# Side-chain replacements in a minibinder designed against Endonuclease V

The target was an Endonuclease V from the DPANN group, possibly a single domain of it: MVRVNLVNPKKLADQHLIAEYDEILMLVAYIKRYPEVDGIPEEYCLGEGHMRFFKNKLDYLKKRHELIKKEMKKRNFQVNKTVDLQGFNEKNKGNWIAKKEDLNLIKKRIITKLRLKPTYYRHYGEYKPVTFFIKLLRD

The starting design was an 89-residue minibinder: QKLTAADLKKLLEFLEDYIEDYEEEYDIDYPVSDDDFDEDDEDIDAIIDALRANADEDEDPERVEYLLMQIKRKLKIAKAVAKIIAARQ

Modelled complex:
């Protein structure tokens, strides 16, 4: 399931950074195909409703995607796609400010994922232990 | 029995774990480019069509389609990883 990770992209492992780049593009395509905004959850959540929560937050997703792309370029990853909001309904456009509780929720999930594969994750192409990423997230 | 959203999510998680295991084993960092994902793939499309045809009609169609989009992307990544491994033979 797609997760918009909210945290500063500099704090993400390479694989989480790249995965979010891809998943924001898919989420924007989903909103274009299913633009109806009825029943949007009021709160950021990680389970059912996560994708629907963003259906009226395309301005946030565009901004988030640009931050992700900037960090990917700094790490020397190939980045060719841009979120283009032309042709979307105004009801799907909007911004949002994450609460501290939202950040705490996603950080816990990220740490859980790191611990499930402790030898997989890299930072600028190089293996780092889970403790390295946990320290980044806590900053 | 028809595929639930939970069944599709389990398939997505299996594909993710499968890909990550091979990426780790073969020291692959970023196997695909954006252009690789734009390529049509008849075998992958056939798999996605079969999954869609077997999806439980009581499931939210928007949720099913989003899961299928993610599965399609993971299948393309798996193919790219396999190509890298084969090229190293």
């Amino acid at each position: 399931m797609v997760r918009v990770n909210l945290v500063n992209p500099k704090k993400l492992a390479d694989q989480h950074l790249i995965a979010e780049y891809d998943e924001i593009l898919m989420l924007v395509a989903y909103i274009k195909r299913y633009p109806e905004v009825d029943g949007i959850p009021e709160e950021y959540c990680l389970g059912e409703g996560h994708m629907r929560f963003f259906k009226n937050k395309l301005d946030y997703l565009k901004k988030r995607h640009e931050l992700i792309k900037k960090e990917m370029k700094k790490r020397n990853f190939q980045v060719n796609k841009t979120v283009d909001l032309q042709g979307f309904n105004e009801k799907n456009k909007g911004n949002w400010i994450a609460k501290k509780e939202d950040l705490n929720l996603i950080k816990k999930r990220i740490i859980t994922k790191l611990r499930l594969k402790p030898t997989y994750y890299r930072h600028y192409g190089e293996y780092k232990p889970v403790t390295f990423f946990i320290k980044l997230l806590r900053d | 029995q028809k595929l639930t959203a939970a069944d599709l999510k389990k398939l997505l998680e299996f594909l993710e774990d499968y890909i990550e295991d091979y990426e780790e084993e073969y020291d692959i960092d970023y196997p695909v480019s954006d252009d690789d994902f734009d390529e049509d793939d008849e075998d992958i499309d056939a798999i996605i069509d079969a999954l869609r045809a077997n999806a439980d009609e009581d499931e939210d169609p928007e949720r099913v389609e989003y899961l299928l989009m993610q599965i399609k992307r993971k299948l393309k990544i798996a193919k790219a990883v396999a190509k890298i491994i084969a090229a190293r033979q």

The binder met the site through three segments. Helix 1 lay against a target loop carrying Lys117, Thr119, Tyr120 and Arg122. An acidic binder loop ran past target Ile18, Tyr21, Phe77 and Lys81. Helix 3 covered target Met26, Leu27, Tyr30 and Met51, a largely nonpolar patch bordered by charged residues.

All structures and effects on binding described here were computed, and are plausible estimates rather than measurements. Each mutant was built from, and compared with, the best design up to that point, called the current lead.

## Polar contacts across the site

With Glu23Phe, Asp35Thr and Glu65Gln, binding was expected to fall sharply relative to the starting design. Binder Glu23, in helix 1, had hydrogen-bonded to target Tyr120, which phenylalanine only grazed. In helix 3, Gln65 still packed against target Arg33 and Tyr34 but lacked the charge for the salt bridge to Arg33. Binder loop position 35 made little contact in either form. The lost polar bonds were the likeliest cause, and the mutant was discarded.

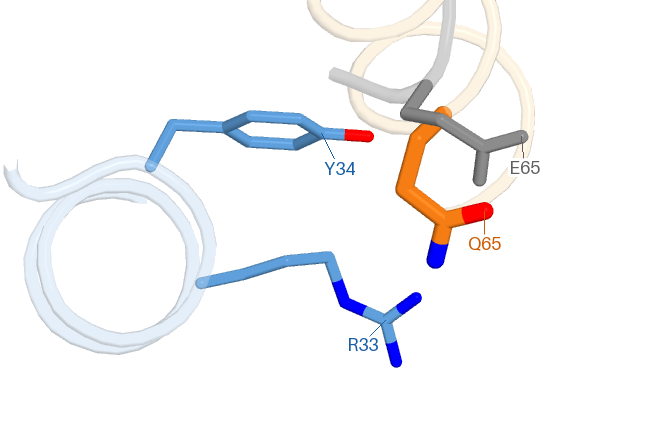
Glu65Gln beside target Arg33 and Tyr34, with the old side chain in gray, the new one in orange and target residues in blue. These views use one predicted model apiece and draw its polar contacts as dashes; only those that persist from model to model count as bonds in the text.

Tyr30Arg with Arg63Glu was predicted to leave affinity about the same, and was not kept. In the binder loop, Arg30 retained the tyrosine's contact with target Phe77 but not with Ile18, which binder Pro31 now touched. In helix 3, Glu63 turned a salt bridge with target Glu48 into a meeting of like charges. That bridge therefore seemed dispensable, unless the other changes offset its loss.

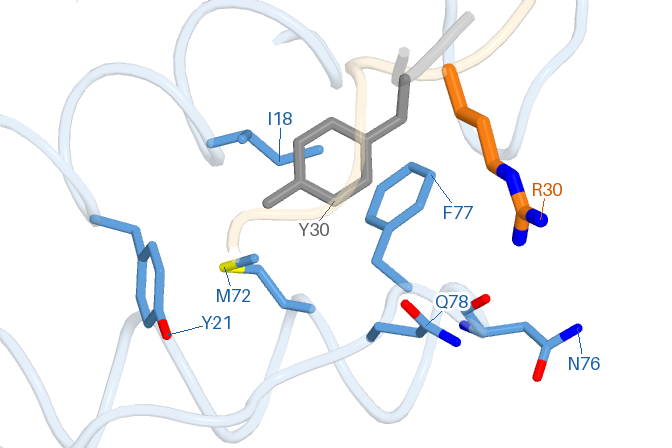
Tyr30Arg among target Ile18, Tyr21, Met72 and Phe77.

The mutant carrying Tyr18Val, Glu20Asp and Ser33Asp looked like a far worse binder in the model and was dropped. In helix 1 of the binder, Glu20 had packed against target Lys117 and Tyr120, while Tyr18 had no steady partner. Binder Ser33, in the loop, had only brushed target Gln78. The mutant could not be placed reliably on the target, so its contacts offered no explanation.

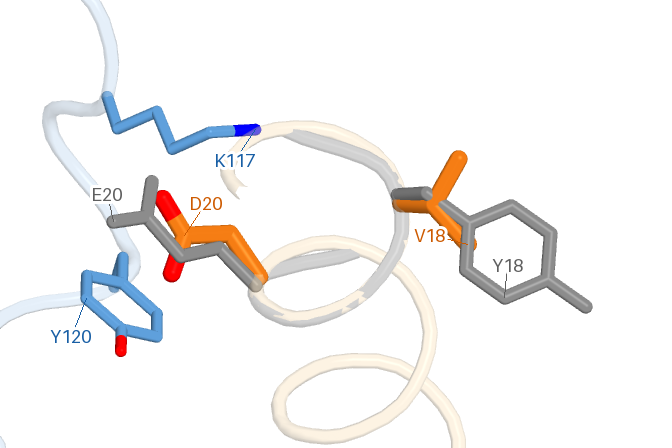
Glu20Asp and Tyr18Val laid onto the earlier design's pose, with target Lys117 and Tyr120.

## Helix 3 and its surroundings

Predicted affinity improved with Tyr66Phe. The binder's tyrosine had rested on target Met26, Leu27, Tyr30 and Met51. Phenylalanine kept these contacts and added target Val2, although binder Gln70 lost touch with target Met1. Burying a hydroxyl is costly without a hydrogen-bond partner, so the plain ring probably suited this nonpolar patch better. The mutant became the current lead.

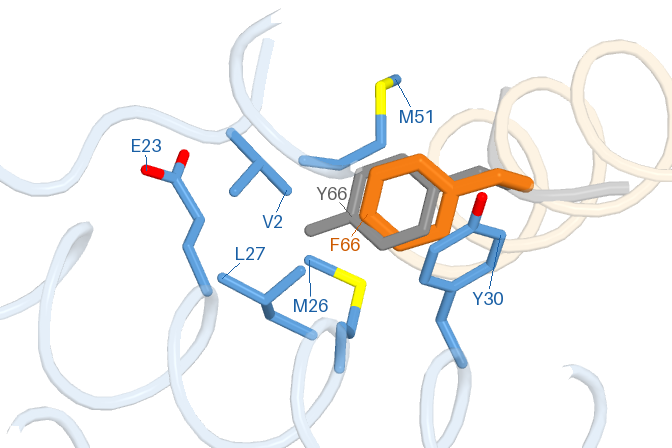
Tyr66Phe among target Val2, Met26, Leu27, Tyr30 and Met51.

Once Glu62Phe and Glu65Tyr were introduced, binding was expected to drop steeply, and neither was retained. Binder Glu62 had hydrogen-bonded to target Tyr30 and formed salt bridges with Arg52 and Lys55, while binder Glu65 had paired with target Arg33. No trustworthy pose emerged for the mutant. Bulky, uncharged rings were presumably a poor match for this basic border.

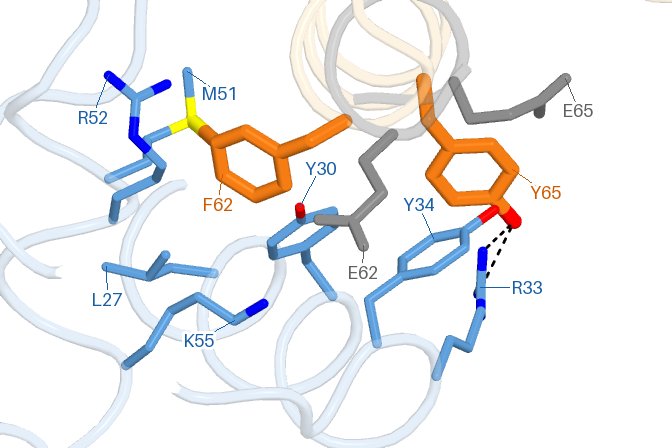
Glu62Phe and Glu65Tyr near target Tyr30, Arg33, Tyr34, Arg52 and Lys55.

Glu24Asp, Glu65Gln and Phe66Ile were together predicted to reduce affinity greatly and were rejected. In helix 1, the shorter Asp24 touched target Tyr120 but lost the hydrogen bond to Thr119. Binder Gln65 again gave up the bridge to target Arg33. Binder Ile66 reached target Tyr30 and Met51 but not Val2, Met26 or Leu27, suggesting that a branched aliphatic group covered less of the patch than a ring. Any of these losses could have contributed.

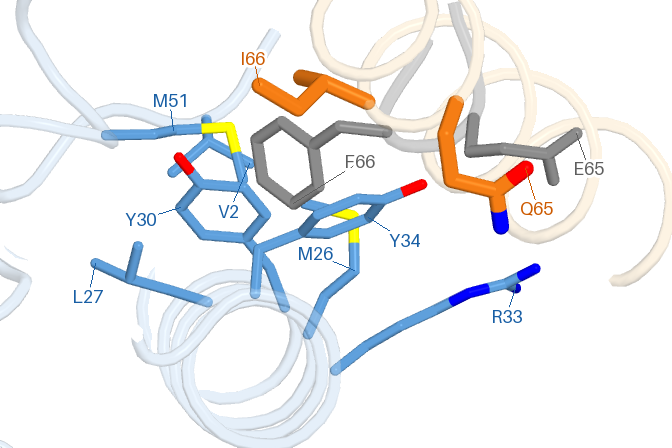
Phe66Ile and Glu65Gln with target Val2, Met26, Leu27, Tyr30, Arg33, Tyr34 and Met51.

The Asp21Ala, Phe37Tyr and Glu62Asp mutant appeared a much weaker binder in the prediction and was set aside. In helix 1, Ala21 forfeited the salt bridge to target Lys117, while either ring at binder loop position 37 merely skimmed target Asp22. Binder Asp62 stayed against target Tyr34 but lost the bonds to Tyr30, Arg52 and Lys55. Since its charge was unchanged, the missing methylene group probably left it short of those partners.

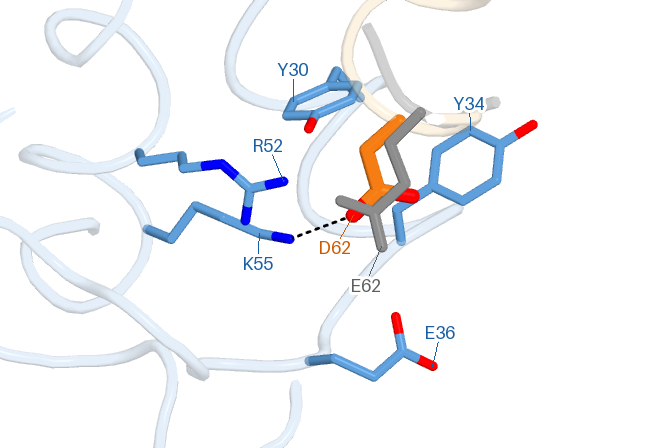
Glu62Asp with target Tyr30, Tyr34, Glu36, Arg52 and Lys55.

## The charged margins

Computed affinity declined with Glu24Ile, Arg63Lys and Arg73Lys, so the current lead stood. Binder Ile24 packed against target Lys117 and Tyr120 but could not hydrogen-bond to Thr119. In helix 3, Lys63 preserved the salt bridge to target Glu48, whereas Lys73 touched target Asp22 and Met26 without bridging to Asp22. The changes at binder positions 24 and 73 were thus the more plausible causes.

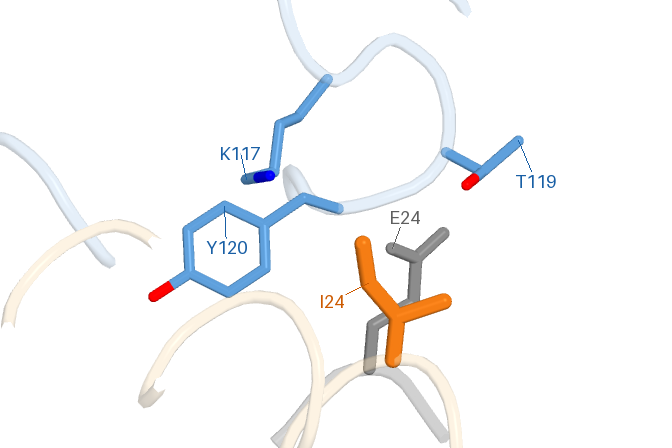
Glu24Ile beside target Lys117, Thr119 and Tyr120.

After Glu23Lys and Asp27Asn, binding was expected to be far weaker, and the pair was abandoned. Binder Lys23 lost the hydrogen bond to target Tyr120, and Asn27, in the binder loop, lost the salt bridge to target Arg122. Both replacements removed negative charge facing a target loop that carried Lys117 and Arg122, which may explain the size of the effect.

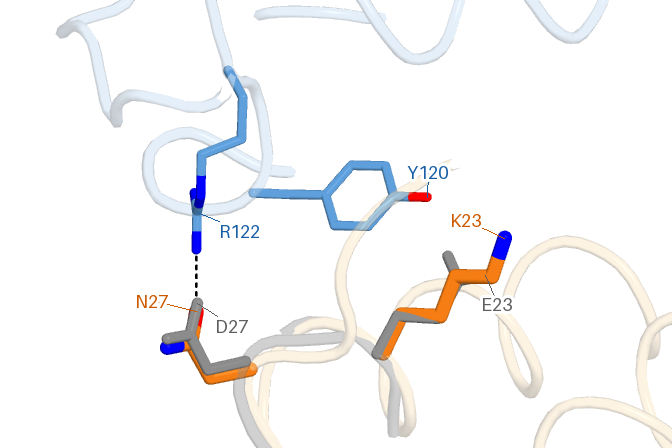
Glu23Lys and Asp27Asn opposite target Tyr120 and Arg122.

Asp29Arg, Arg63Tyr and Lys74Arg were jointly predicted to enhance affinity. In the binder loop, Asp29 had sat near the like charge of target Asp14. Arginine relieved this and hydrogen-bonded to the backbone of target Gly125, though it approached the positive Arg122. In helix 3, Tyr63 traded the bridge to target Glu48 for packing against both Glu48 and Met51, and Arg74 formed a salt bridge with target Glu23 where lysine had found no stable partner. Credit could not be divided among the replacements, and all were carried into the new current lead.

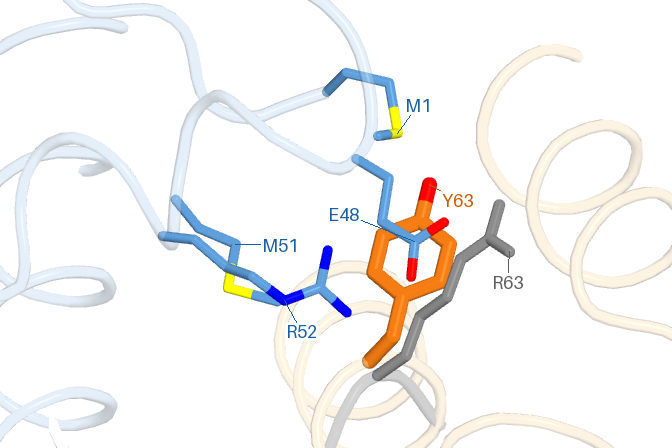
Arg63Tyr with target Met1, Glu48, Met51 and Arg52.

## The binder loop and flanking helices

The mutant combining Glu24His, Asp34Glu and Phe66Arg was modelled as a far poorer binder and was not pursued. Binder His24 kept the hydrogen bond to target Thr119 but left Tyr120. In the loop, binder Asp34 had hydrogen-bonded to target Tyr21 and the Asn80 backbone, and glutamate lost both bonds. Binder Arg66 bonded to target Tyr30 and the Glu48 backbone, but vacated Val2 and Leu27 and brought its charge close to Arg52. New hydrogen bonds apparently did not make up for these losses.

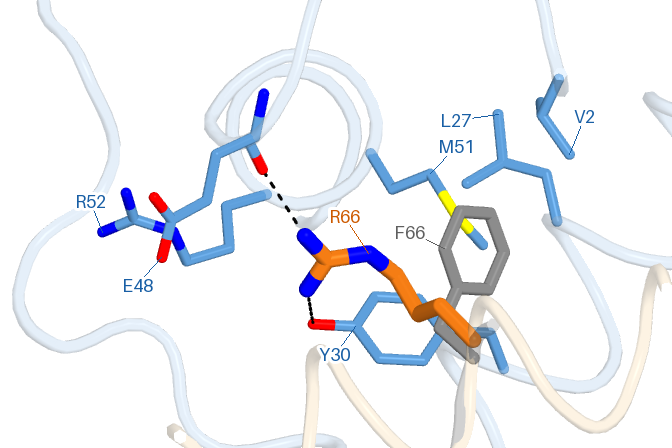
Phe66Arg among target Val2, Leu27, Tyr30, Glu48, Met51 and Arg52.

Predicted affinity was essentially unaltered by Leu15Ile. Neither isomer made steady contact with the target from this position in helix 1, consistent with a neutral exchange. Leucine was kept.

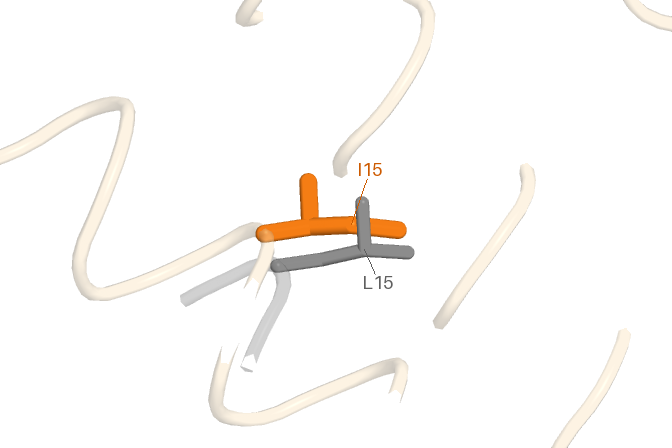
Leu15Ile, with no target residue close enough to be drawn.

With Val32Ile and Phe37Asp, both in the binder loop, binding was expected to increase. Phe37 had barely reached target Lys81, whereas aspartate formed a salt bridge with it. Position 32 made no lasting target contact before or after. Nearby, binder Arg29 now paired with target Asp14, packed against Phe77 and Gly125, and no longer had an unfavorable charge contact with Arg122. The gain may have come from the new bridge, a resettled loop, or both. This mutant became the current lead.

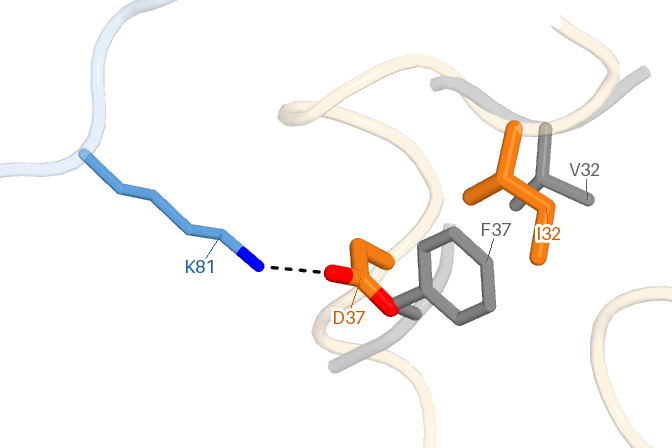
Phe37Asp and Val32Ile, shown with target Lys81.

Glu24Ile, Asp34Glu and Asp60Glu were predicted to lower affinity and were not adopted. Binder Ile24 again lost the hydrogen bond to target Thr119. This time binder Glu34 preserved the bonds to target Tyr21 and the backbone of Asn80 and Lys81, and Glu60, just before helix 3, preserved the bridge to target Arg52. Position 24 was the clearest suspect, although binder Arg29 also parted from target Asp14.

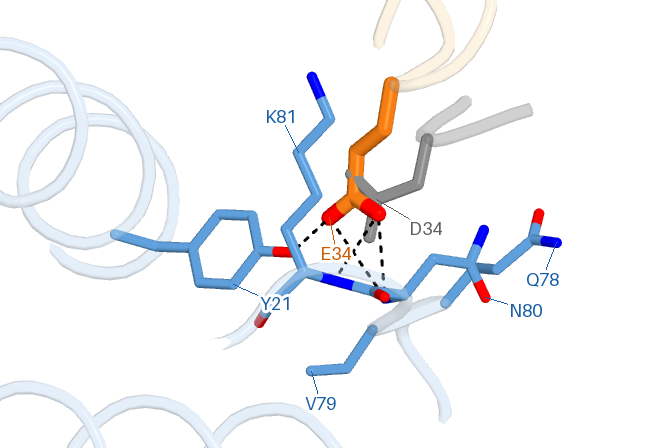
Asp34Glu beside target Tyr21, Val79, Asn80 and Lys81.

The Arg29Lys, Tyr30Gly and Asp37Leu mutant looked neither better nor worse in the model, leaving the current lead in place. Binder Lys29 lost the bridge to target Asp14 but bonded to the Gly125 backbone, and binder Leu37 lost the bridge to target Lys81. Glycine gave up the tyrosine's packing on target Ile18, Met72 and Phe77, but binder Pro31 moved onto Ile18 and Phe77. This substitution of one contact for another may have helped, though the contacts did not fully explain such tolerance.

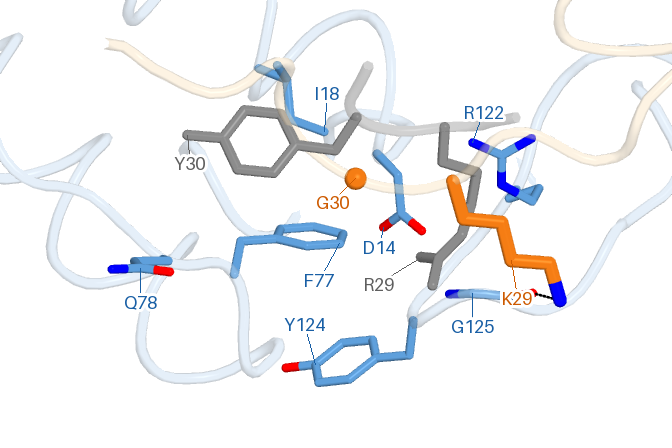
Arg29Lys and Tyr30Gly near target Asp14, Ile18, Phe77, Arg122 and Gly125.

## The nonpolar patches

Computed affinity was severely compromised by Tyr30Arg with Phe66His, and the mutant was discarded. Binder Arg30 found no steady partner. Binder His66 retained target Met51 but lost Val2, Leu27 and Tyr30, and the bridges to target Asp14 and Arg122, and that from binder Asp17 to Lys117, also disappeared. Because Tyr30Arg had been tolerated in an earlier mutant, the smaller, more polar ring at position 66 was the likelier cause.

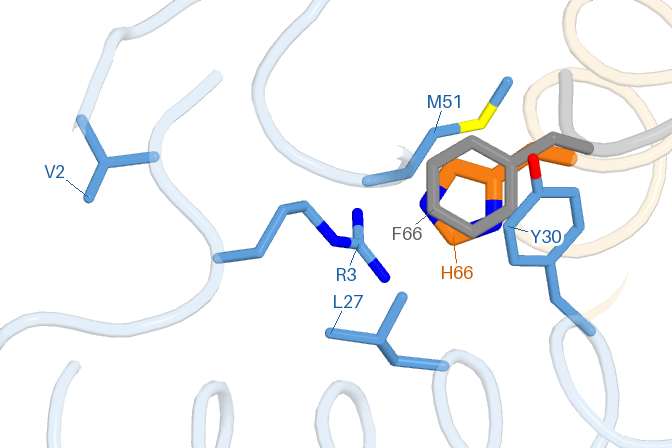
Phe66His among target Val2, Leu27, Tyr30 and Met51.

Once Glu62Thr, Tyr63Asn and Phe66Leu were made in helix 3, binding was expected to decrease greatly, and these too were rejected. The original side chains had engaged target Tyr30, Lys55, Glu48 and Met51, among others. The binder now adopted a different pose, with Thr62 on target Phe77, Asn63 brushing Gln78 and Leu66 on Ile18. Shrinking these side chains together probably left too little to hold the helix in place.

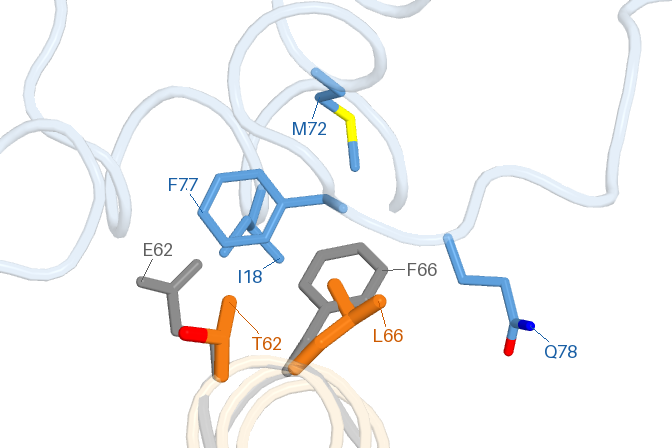
Phe66Leu and Glu62Thr near target Ile18, Met72, Phe77 and Gln78, with the old binder laid onto the new pose.

## What the target asks of a binder

The best design carried Asp29Arg, Val32Ile, Phe37Asp, Arg63Tyr, Tyr66Phe and Lys74Arg. It was predicted to bind far better than the starting design, with a confidently modelled interface.

Its sequence was: QKLTAADLKKLLEFLEDYIEDYEEEYDIRYPISDDDDDEDDEDIDAIIDALRANADEDEDPEYVEFLLMQIKRRLKIAKAVAKIIAARQ

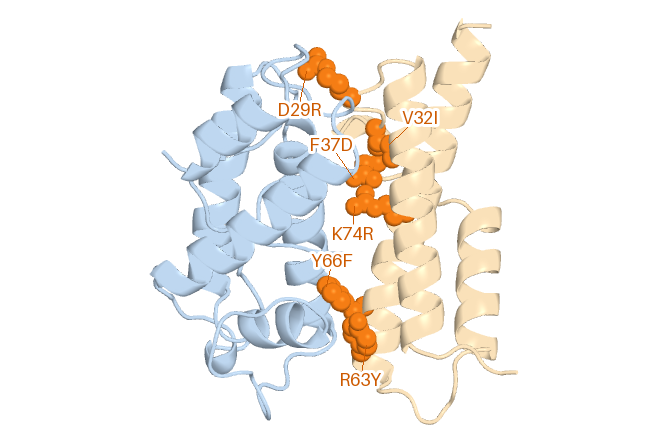
The final complex, with the target in pale blue, the binder in pale orange and side chains differing from the start as orange spheres.

The predictions favored a nonpolar aromatic ring at binder position 66, set against target Val2, Leu27, Tyr30 and Met51. Phenylalanine there was the only improvement isolated by a single replacement, and every mutant with an aliphatic, charged or histidine side chain at that position fared far worse, always alongside other changes. Beside it, they favored glutamates at binder positions 62 and 65 for target Tyr30, Lys55 and Arg33, tyrosine at 63 for target Met51, and arginines at 73 and 74 for target Asp22 and Glu23.

Opposite target Lys117, Thr119, Tyr120 and Arg122, the predictions favored an acidic face made of binder Glu20, Asp21, Glu23, Glu24 and Asp27. In the binder loop, Asp34 held target Tyr21 and nearby backbone. Binder Arg29 and Asp37 complemented target Asp14 and Lys81, but they and binder Tyr30 could be replaced together at little predicted cost. The changes to avoid, judging mostly from combined replacements, were shortening or neutralizing the acids on the two helices and placing charge or a smaller side chain on the nonpolar patch beneath binder position 66.